Substitutions in a minibinder against EngB

The site on the probable GTP-binding protein EngB from Sinorhizobium fredii poses a mixed chemical problem. Built mostly from loops, it sets a cluster of arginines and lysines beside a tyrosine, prolines and exposed backbone. A binder has to cover nonpolar surface while compensating the charged and polar groups that it shields from water. All structures and binding effects described here come from computation, and none is an experimental measurement.

Target sequence: MAETTTKDDKPLFGRPWIFIRGVPSMKFLPPEGPAEIAFAGRSNVGKSSLINALVGHKGLARTSNTPGRTQELNYFVPDGYSGEADDLPPMALVDMPGYGYAQAPKEQVDAWTKLVFDYLRGRSTLKRVYVLIDARHGIKKNDEEVLALLDKAAVSYQIVLTKTDKIKAAGVPRLIAETLDKIKKRPAAYPEVLSTSSEKGAGIEDLRITIEQAVAR

Starting minibinder, 79 residues: MKKEDLNRNLTHEEVLDQVDDLMVALEDLYYKASEKDKEEIKEKLFEFANIMEAGKDPKAYKYMLELRKEVFEYVERFK

A model of the two together, with the target as the first chain:
Amino acid sequence: MAETTTKDDKPLFGRPWIFIRGVPSMKFLPPEGPAEIAFAGRSNVGKSSLINALVGHKGLARTSNTPGRTQELNYFVPDGYSGEADDLPPMALVDMPGYGYAQAPKEQVDAWTKLVFDYLRGRSTLKRVYVLIDARHGIKKNDEEVLALLDKAAVSYQIVLTKTDKIKAAGVPRLIAETLDKIKKRPAAYPEVLSTSSEKGAGIEDLRITIEQAVAR
Amino acid sequence: MKKEDLNRNLTHEEVLDQVDDLMVALEDLYYKASEKDKEEIKEKLFEFANIMEAGKDPKAYKYMLELRKEVFEYVERFK
């Protein structure tokens, strides 16, 4: 398995990560490094908890609760990198703003869509988007709209089921099969579904492995 | 979600999970509902979203506790 390392030759995960900037539009993107991956999900899907579990840092990623605020892409890199042109990280993690509930006000949806679609179309170092789906609900209509956007942008994505501790263990394989069936004809969907629980740490190492594989390409 | 789940002694996080479940149930109903009912459902979704955005405000949380029971009964009428 390919392994991405830092300038001190240590593995990507299992070391500190830091927030370096919020990006309200493409103008403010950091210089392109070798690779980045992004996380998408509806608000309250557990995205911040999953990111914090992934990087082993409680409280690093947060969801904005301020009404009317401009949505931003939040960039994180391994500690020891500034993300400036003379100090590019081997990888970046991008926390996309959570997409809202179905039938949210049009201005909010339009603002989110513009930021995200510009990013998806314009960022050549983006290797994969991990789309988080709450295991209690599965893929819903507003998720399908985001998947369609990813398909239109021709950006690879992988479904990650979250909060699997909230459903019966016997139901997890069935949900994975149902989810695979829903994405089988989608052109940009990676054909494997991960199941995770930030509460119990289940599936986090598998997620790290898929990320390392995606960025090693 | 079941009716008895609403009446347990719940943590703040468990209440937020219930509210998110009910928002998803309302979203599902929206696509099946009559045009009149669709407007009512959108109003309930907007109300939940505003309460969720209020975050740590104790008054908003108290209202959330009451509203989730009301919305549960509303959703049950369409089953």

The starting design meets the target with its second and third helices. On helix 2, D17, D20, D21, E27 and D28 form salt bridges with basic target side chains. On helix 3, L45 and A49 lie against target Y101, and F46 against target P105. Target residues are always labelled as such, and all others belong to the binder. Each mutant is made from the running best, initially the starting design, and compared with it.

Mutant 1. D20E on helix 2 and F46Y on helix 3 leave predicted binding essentially unchanged. D20 forms salt bridges with target R42 and R136, though it sits near the like charge of target D134. The longer glutamate escapes that repulsion but pairs only with target R42. Y46 keeps the contact with target P105 and adds target Y101 and A104. Gains and losses may cancel, and the starting design stays.

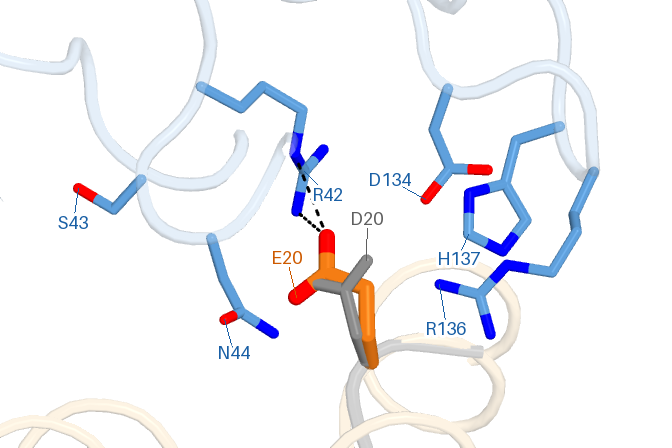
D20E is shown near target R42, D134 and R136, with the old side chain gray, the new one orange and target residues blue. The close-ups each come from a single predicted structure, whose polar contacts are dashed; the text counts only contacts that most of the models share.

Mutant 2. With E27V and D28E on helix 2, predicted affinity falls sharply. In the running best, E27 pairs with target R42 and hydrogen-bonds to the backbone of target A102, while D28 pairs with target K140. The mutant cannot be placed reliably, so its contacts are unknown. Valine's inability to make side-chain hydrogen bonds is a plausible cause, although the pair does not isolate it. Both substitutions are dropped.

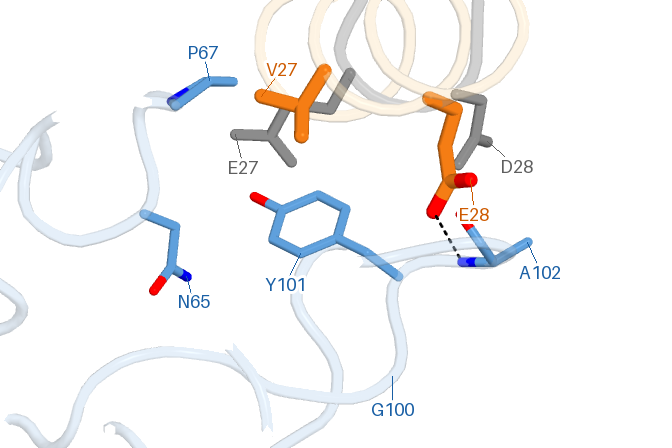
E27V and D28E, with the old binder laid onto the new pose, are shown with target N65, P67 and Y101.

Mutant 3. D28E, now with K42Q on helix 3, gives a better predicted binder. Position 28 trades its salt bridge to target K140 for packing along target K140 and K141 and a hydrogen bond to the latter's backbone. Where K42 only grazes target Q103, Q42 hydrogen-bonds to the backbone of target A102. The pose shifts, bringing E27 to target N142 and taking D17 away from target K163. Glutamate's extra reach and the removal of a positive charge may both help. This mutant becomes the running best.

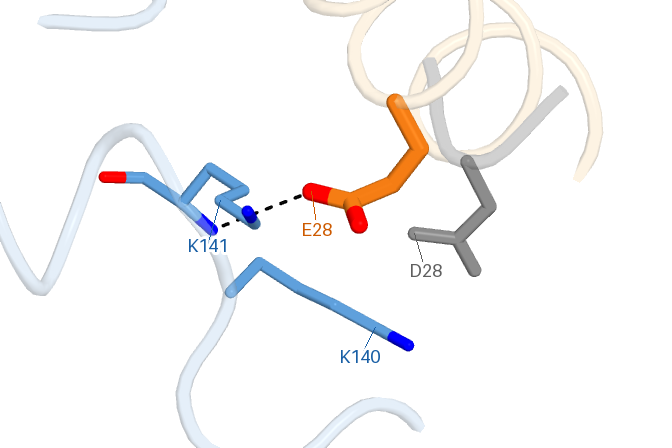
D28E is shown beside target K140 and K141.

Mutant 4. Combining D17W and D20L on helix 2 with L45D on helix 3 greatly reduces predicted binding. The substitutions remove aspartates that between them pair with target R42, R136 and K166, and put a charge where leucine rests against target A102 and Q103. No dependable pose emerges. Hydrophobic groups probably suit the basic cluster poorly, and burying an acid may add to the cost. None is kept.

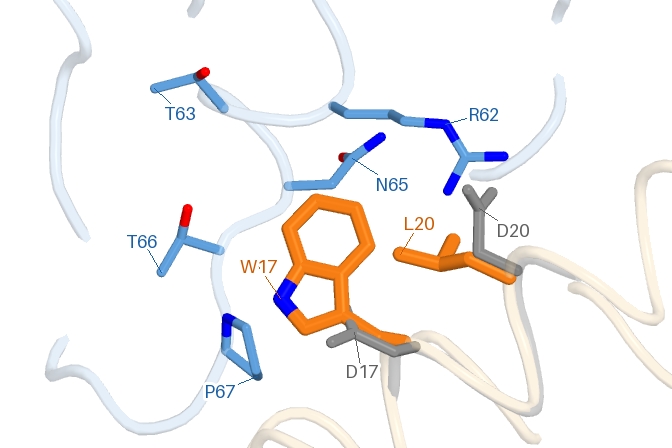
D17W and D20L, with the old binder laid onto the new pose, are shown with target R62, N65 and P67.

Mutant 5. Predicted affinity holds about level with D17E and the helix 3 substitution E53D. E17 keeps the salt bridge to target K166 but loses target R136, which D21 picks up. Position 53 exchanges a hydrogen bond to the backbone of target N65 for a salt bridge with target R69. The acids seem to redistribute their partners without net gain, and the running best stands.

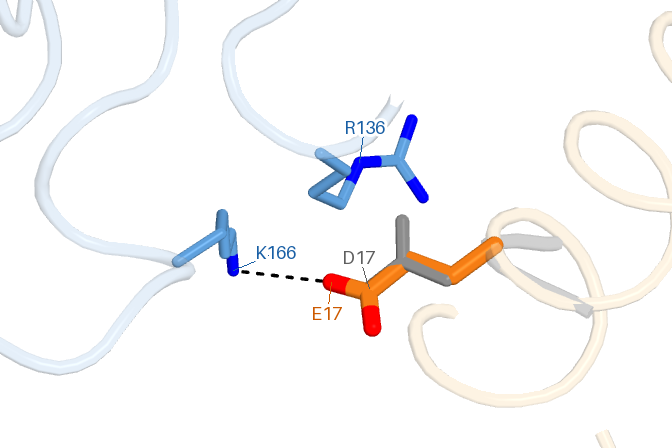
D17E is shown with target R136 and K166.

Mutant 6. Y30Q on helix 2, together with E53D, improves predicted binding. Y30 lies against target A102, whereas Q30 only brushes target A104. D53 keeps the hydrogen bond to the backbone of target N65 and adds bonds to the backbone and side chain of target T66. Elsewhere, E27 settles against target R42 and Y101, and Y31 bonds to the backbone of target N142. Smaller side chains may allow closer seating, but E53D brings no gain in mutant 5, so it cannot take the credit alone. Both are carried forward.

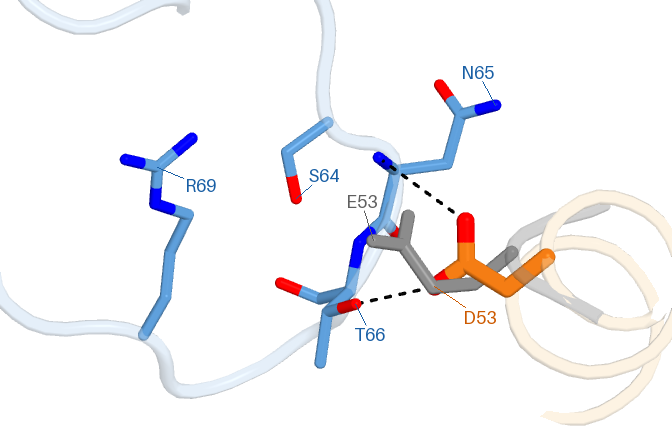
E53D is shown with target N65, T66 and R69.

Mutant 7. N50I and D53L, both on helix 3, make little difference to predicted binding. Position 50 hardly reaches target P67 with either side chain. L53 gives up the hydrogen bonds to target N65 and T66 but still touches the former, while D20 gains a hydrogen bond to target N44. The polar contacts of D53 therefore appear replaceable. Neither substitution is retained.

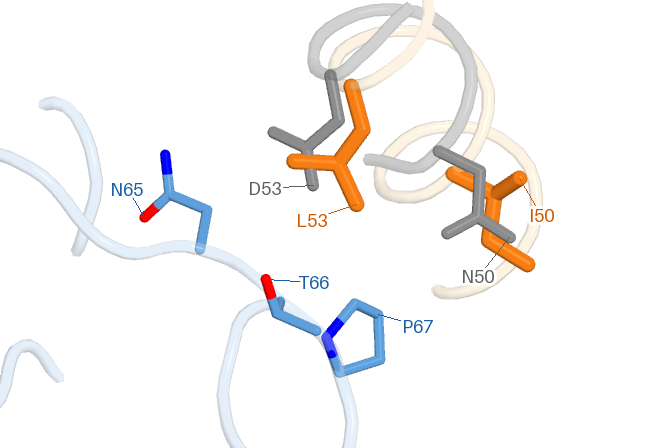
D53L and N50I are shown beside target N65, T66 and P67.

Mutant 8. The mutant carrying D20E, Y31H and F46M scores below the running best. E20 swaps target R42 for target K163 and remains near target D134. On helix 2, Y31 spans target K141, N142 and E145; the smaller histidine keeps contact with the first two but loses the last. M46 retains target P67 and loses target P105. Since D20E is tolerated in mutant 1, reduced aromatic coverage is a reasonable, though unisolated, explanation. All three are discarded.

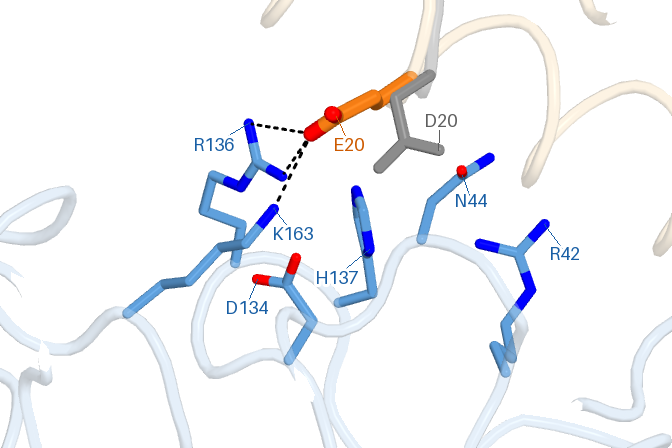
D20E is shown among target R42, D134, R136 and K163.

Mutant 9. With Q42W and A49Q on helix 3, predicted binding is about the same. Q42 contacts target A104 and P105, while the bulkier tryptophan contacts only the alanine. Q49 gains a hydrogen bond to target N44 and contact with target N65, but gives up the packing of A49 against target Y101. Added bulk seems merely to trade contacts here, so the running best is unaltered.

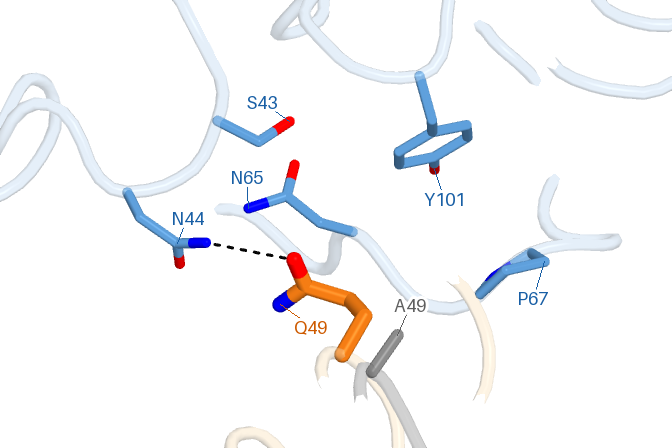
A49Q is shown with target N44, N65, P67 and Y101.

Mutant 10. With R8K and S34K in loops and K32E on helix 2, predicted affinity rises. None of the original residues touches the target consistently, and of the new ones only E32 makes slight contact, with target K141. Direct contacts thus do not explain the gain, although an acid near target lysines may be electrostatically helpful. Elsewhere, D17 regains packing and a backbone hydrogen bond with target R136, and D20 bonds to target Y101, while some other contacts lapse. All three substitutions enter the running best.

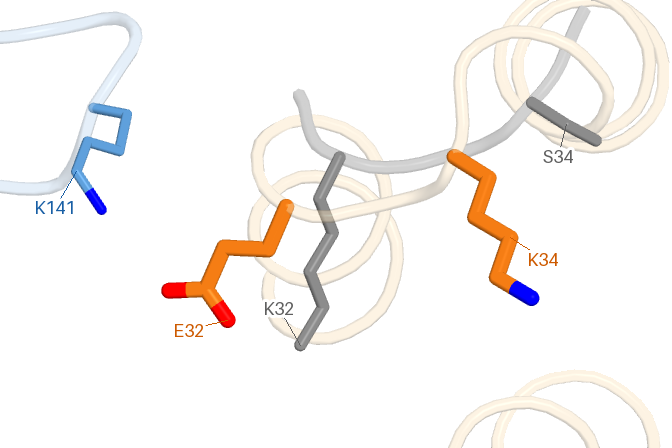
K32E and S34K are shown with target K141.

Mutant 11. Q42M and M52N on helix 3 produce a much poorer predicted binder. M52 rests against target Y101, but the shorter, polar asparagine only skims target N44. Position 42 moves from marginal contact with target A104 and P105 onto target Y101. The hydrogen bonds just gained by D17 and D20 disappear. Disturbed packing around the target tyrosine may be responsible, through either substitution, and neither is kept.

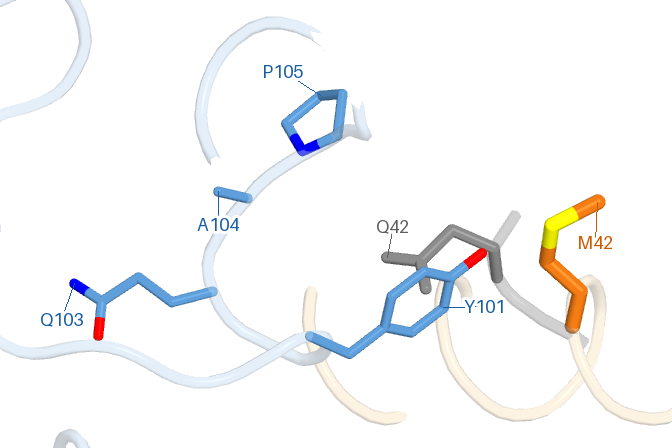
Q42M is shown near target Y101, A104 and P105.

Mutant 12. On introducing E28D and Q42E, predicted affinity decreases steeply. D28 recovers the salt bridge to target K140 but loses the packing and the hydrogen bond to the backbone of target K141. E42 lies against target A104, which offers its charge no partner. Salt bridges also rearrange, with E13 losing target K166 and D17 losing target R136. The result fits a preference for the longer acid at 28, although Q42E could equally contribute. The running best stays.

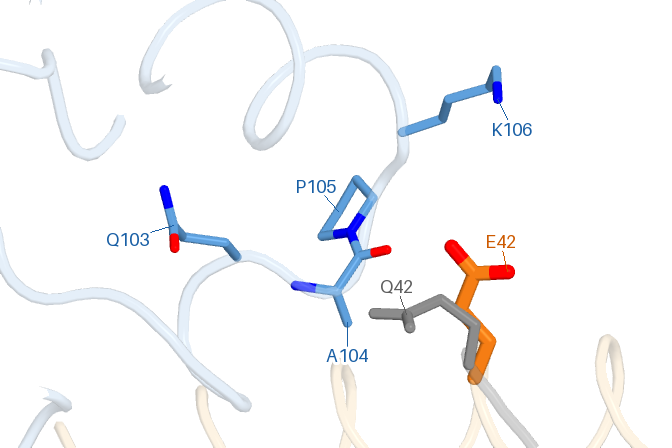
Q42E is shown with target Q103, A104, P105 and K106.

Mutant 13. E27N, F46I and N50D together leave predicted affinity roughly unchanged. N27 loses the salt bridge to target R42 but preserves hydrogen bonds to target N142 and the backbone of target Y101. I46 contacts target T66 in place of target P67, A104 and P105, and D50 leaves target P67 to pair with target R69. Read alongside mutant 2, this suggests that hydrogen bonding matters more than charge at 27, though the new salt bridge may mask a loss. The set is not adopted.

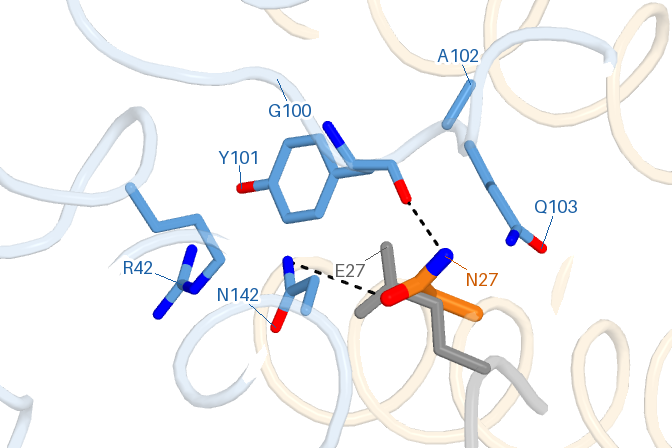
E27N is shown among target R42, Y101 and N142.

Mutant 14. The mutant with D17Y, Y31Q and L45W scores far below the running best. Tyrosine cannot reproduce the salt bridges from D17 to target R136 and K166, and glutamine lacks the ring that Y31 lays across target K141, N142 and E145. Tryptophan adds bulk where L45 only grazes target Y101. The new pose is too uncertain to yield contacts, so these remain possible causes. None of the substitutions is carried forward.

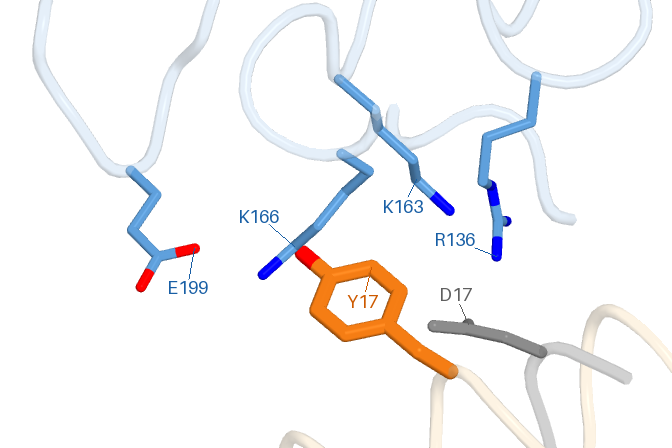
D17Y is shown with target R136, K163 and K166.

The overall best is mutant 10, which carries R8K, D28E, Y30Q, K32E, S34K, K42Q and E53D relative to the start. Its predicted binding is greatly improved over the starting design, and its interface is modelled with moderate confidence.

Final sequence: MKKEDLNKNLTHEEVLDQVDDLMVALEELQYEAKEKDKEEIQEKLFEFANIMDAGKDPKAYKYMLELRKEVFEYVERFK

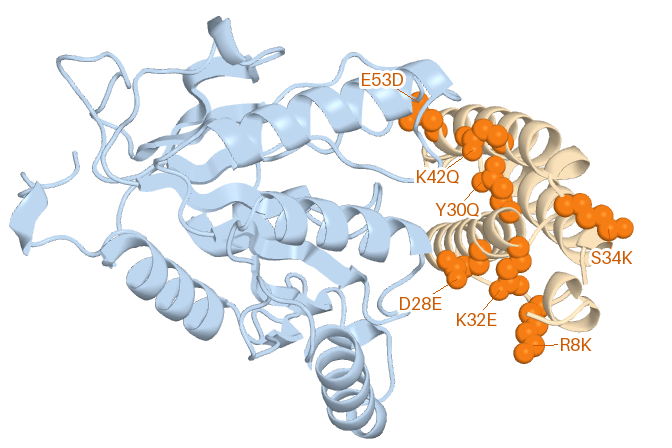
The whole final complex is shown with the target pale blue, the binder pale orange and the side chains that differ from the start as orange spheres.

The predictions favor an acidic face on helix 2, with E13, D17, D20 and D21 meeting target R136 and K166. Further along, they favor a hydrogen-bonding side chain at 27 for target Y101 and N142, glutamate at 28 along target K140 and K141, and tyrosine at 31 reaching target E145. Nonpolar contacts complete the interface: V24 lies against target R42, H137 and K140, M23, A49 and M52 surround target Y101, and F46 covers target P67 and P105. Glutamine at 30 and 42 and an acid at 32 accompany predicted gains, while positions 46, 49, 50 and 53 tolerate some variety.

The combinations to avoid are those that put hydrophobic residues in place of the acids at 17, 20 or 27, shorten E28, replace Y31 or M52 with smaller polar residues, or add an acid at 42 or 45. Every mutant changes several residues at once, so each of these preferences is an inference from combined substitutions.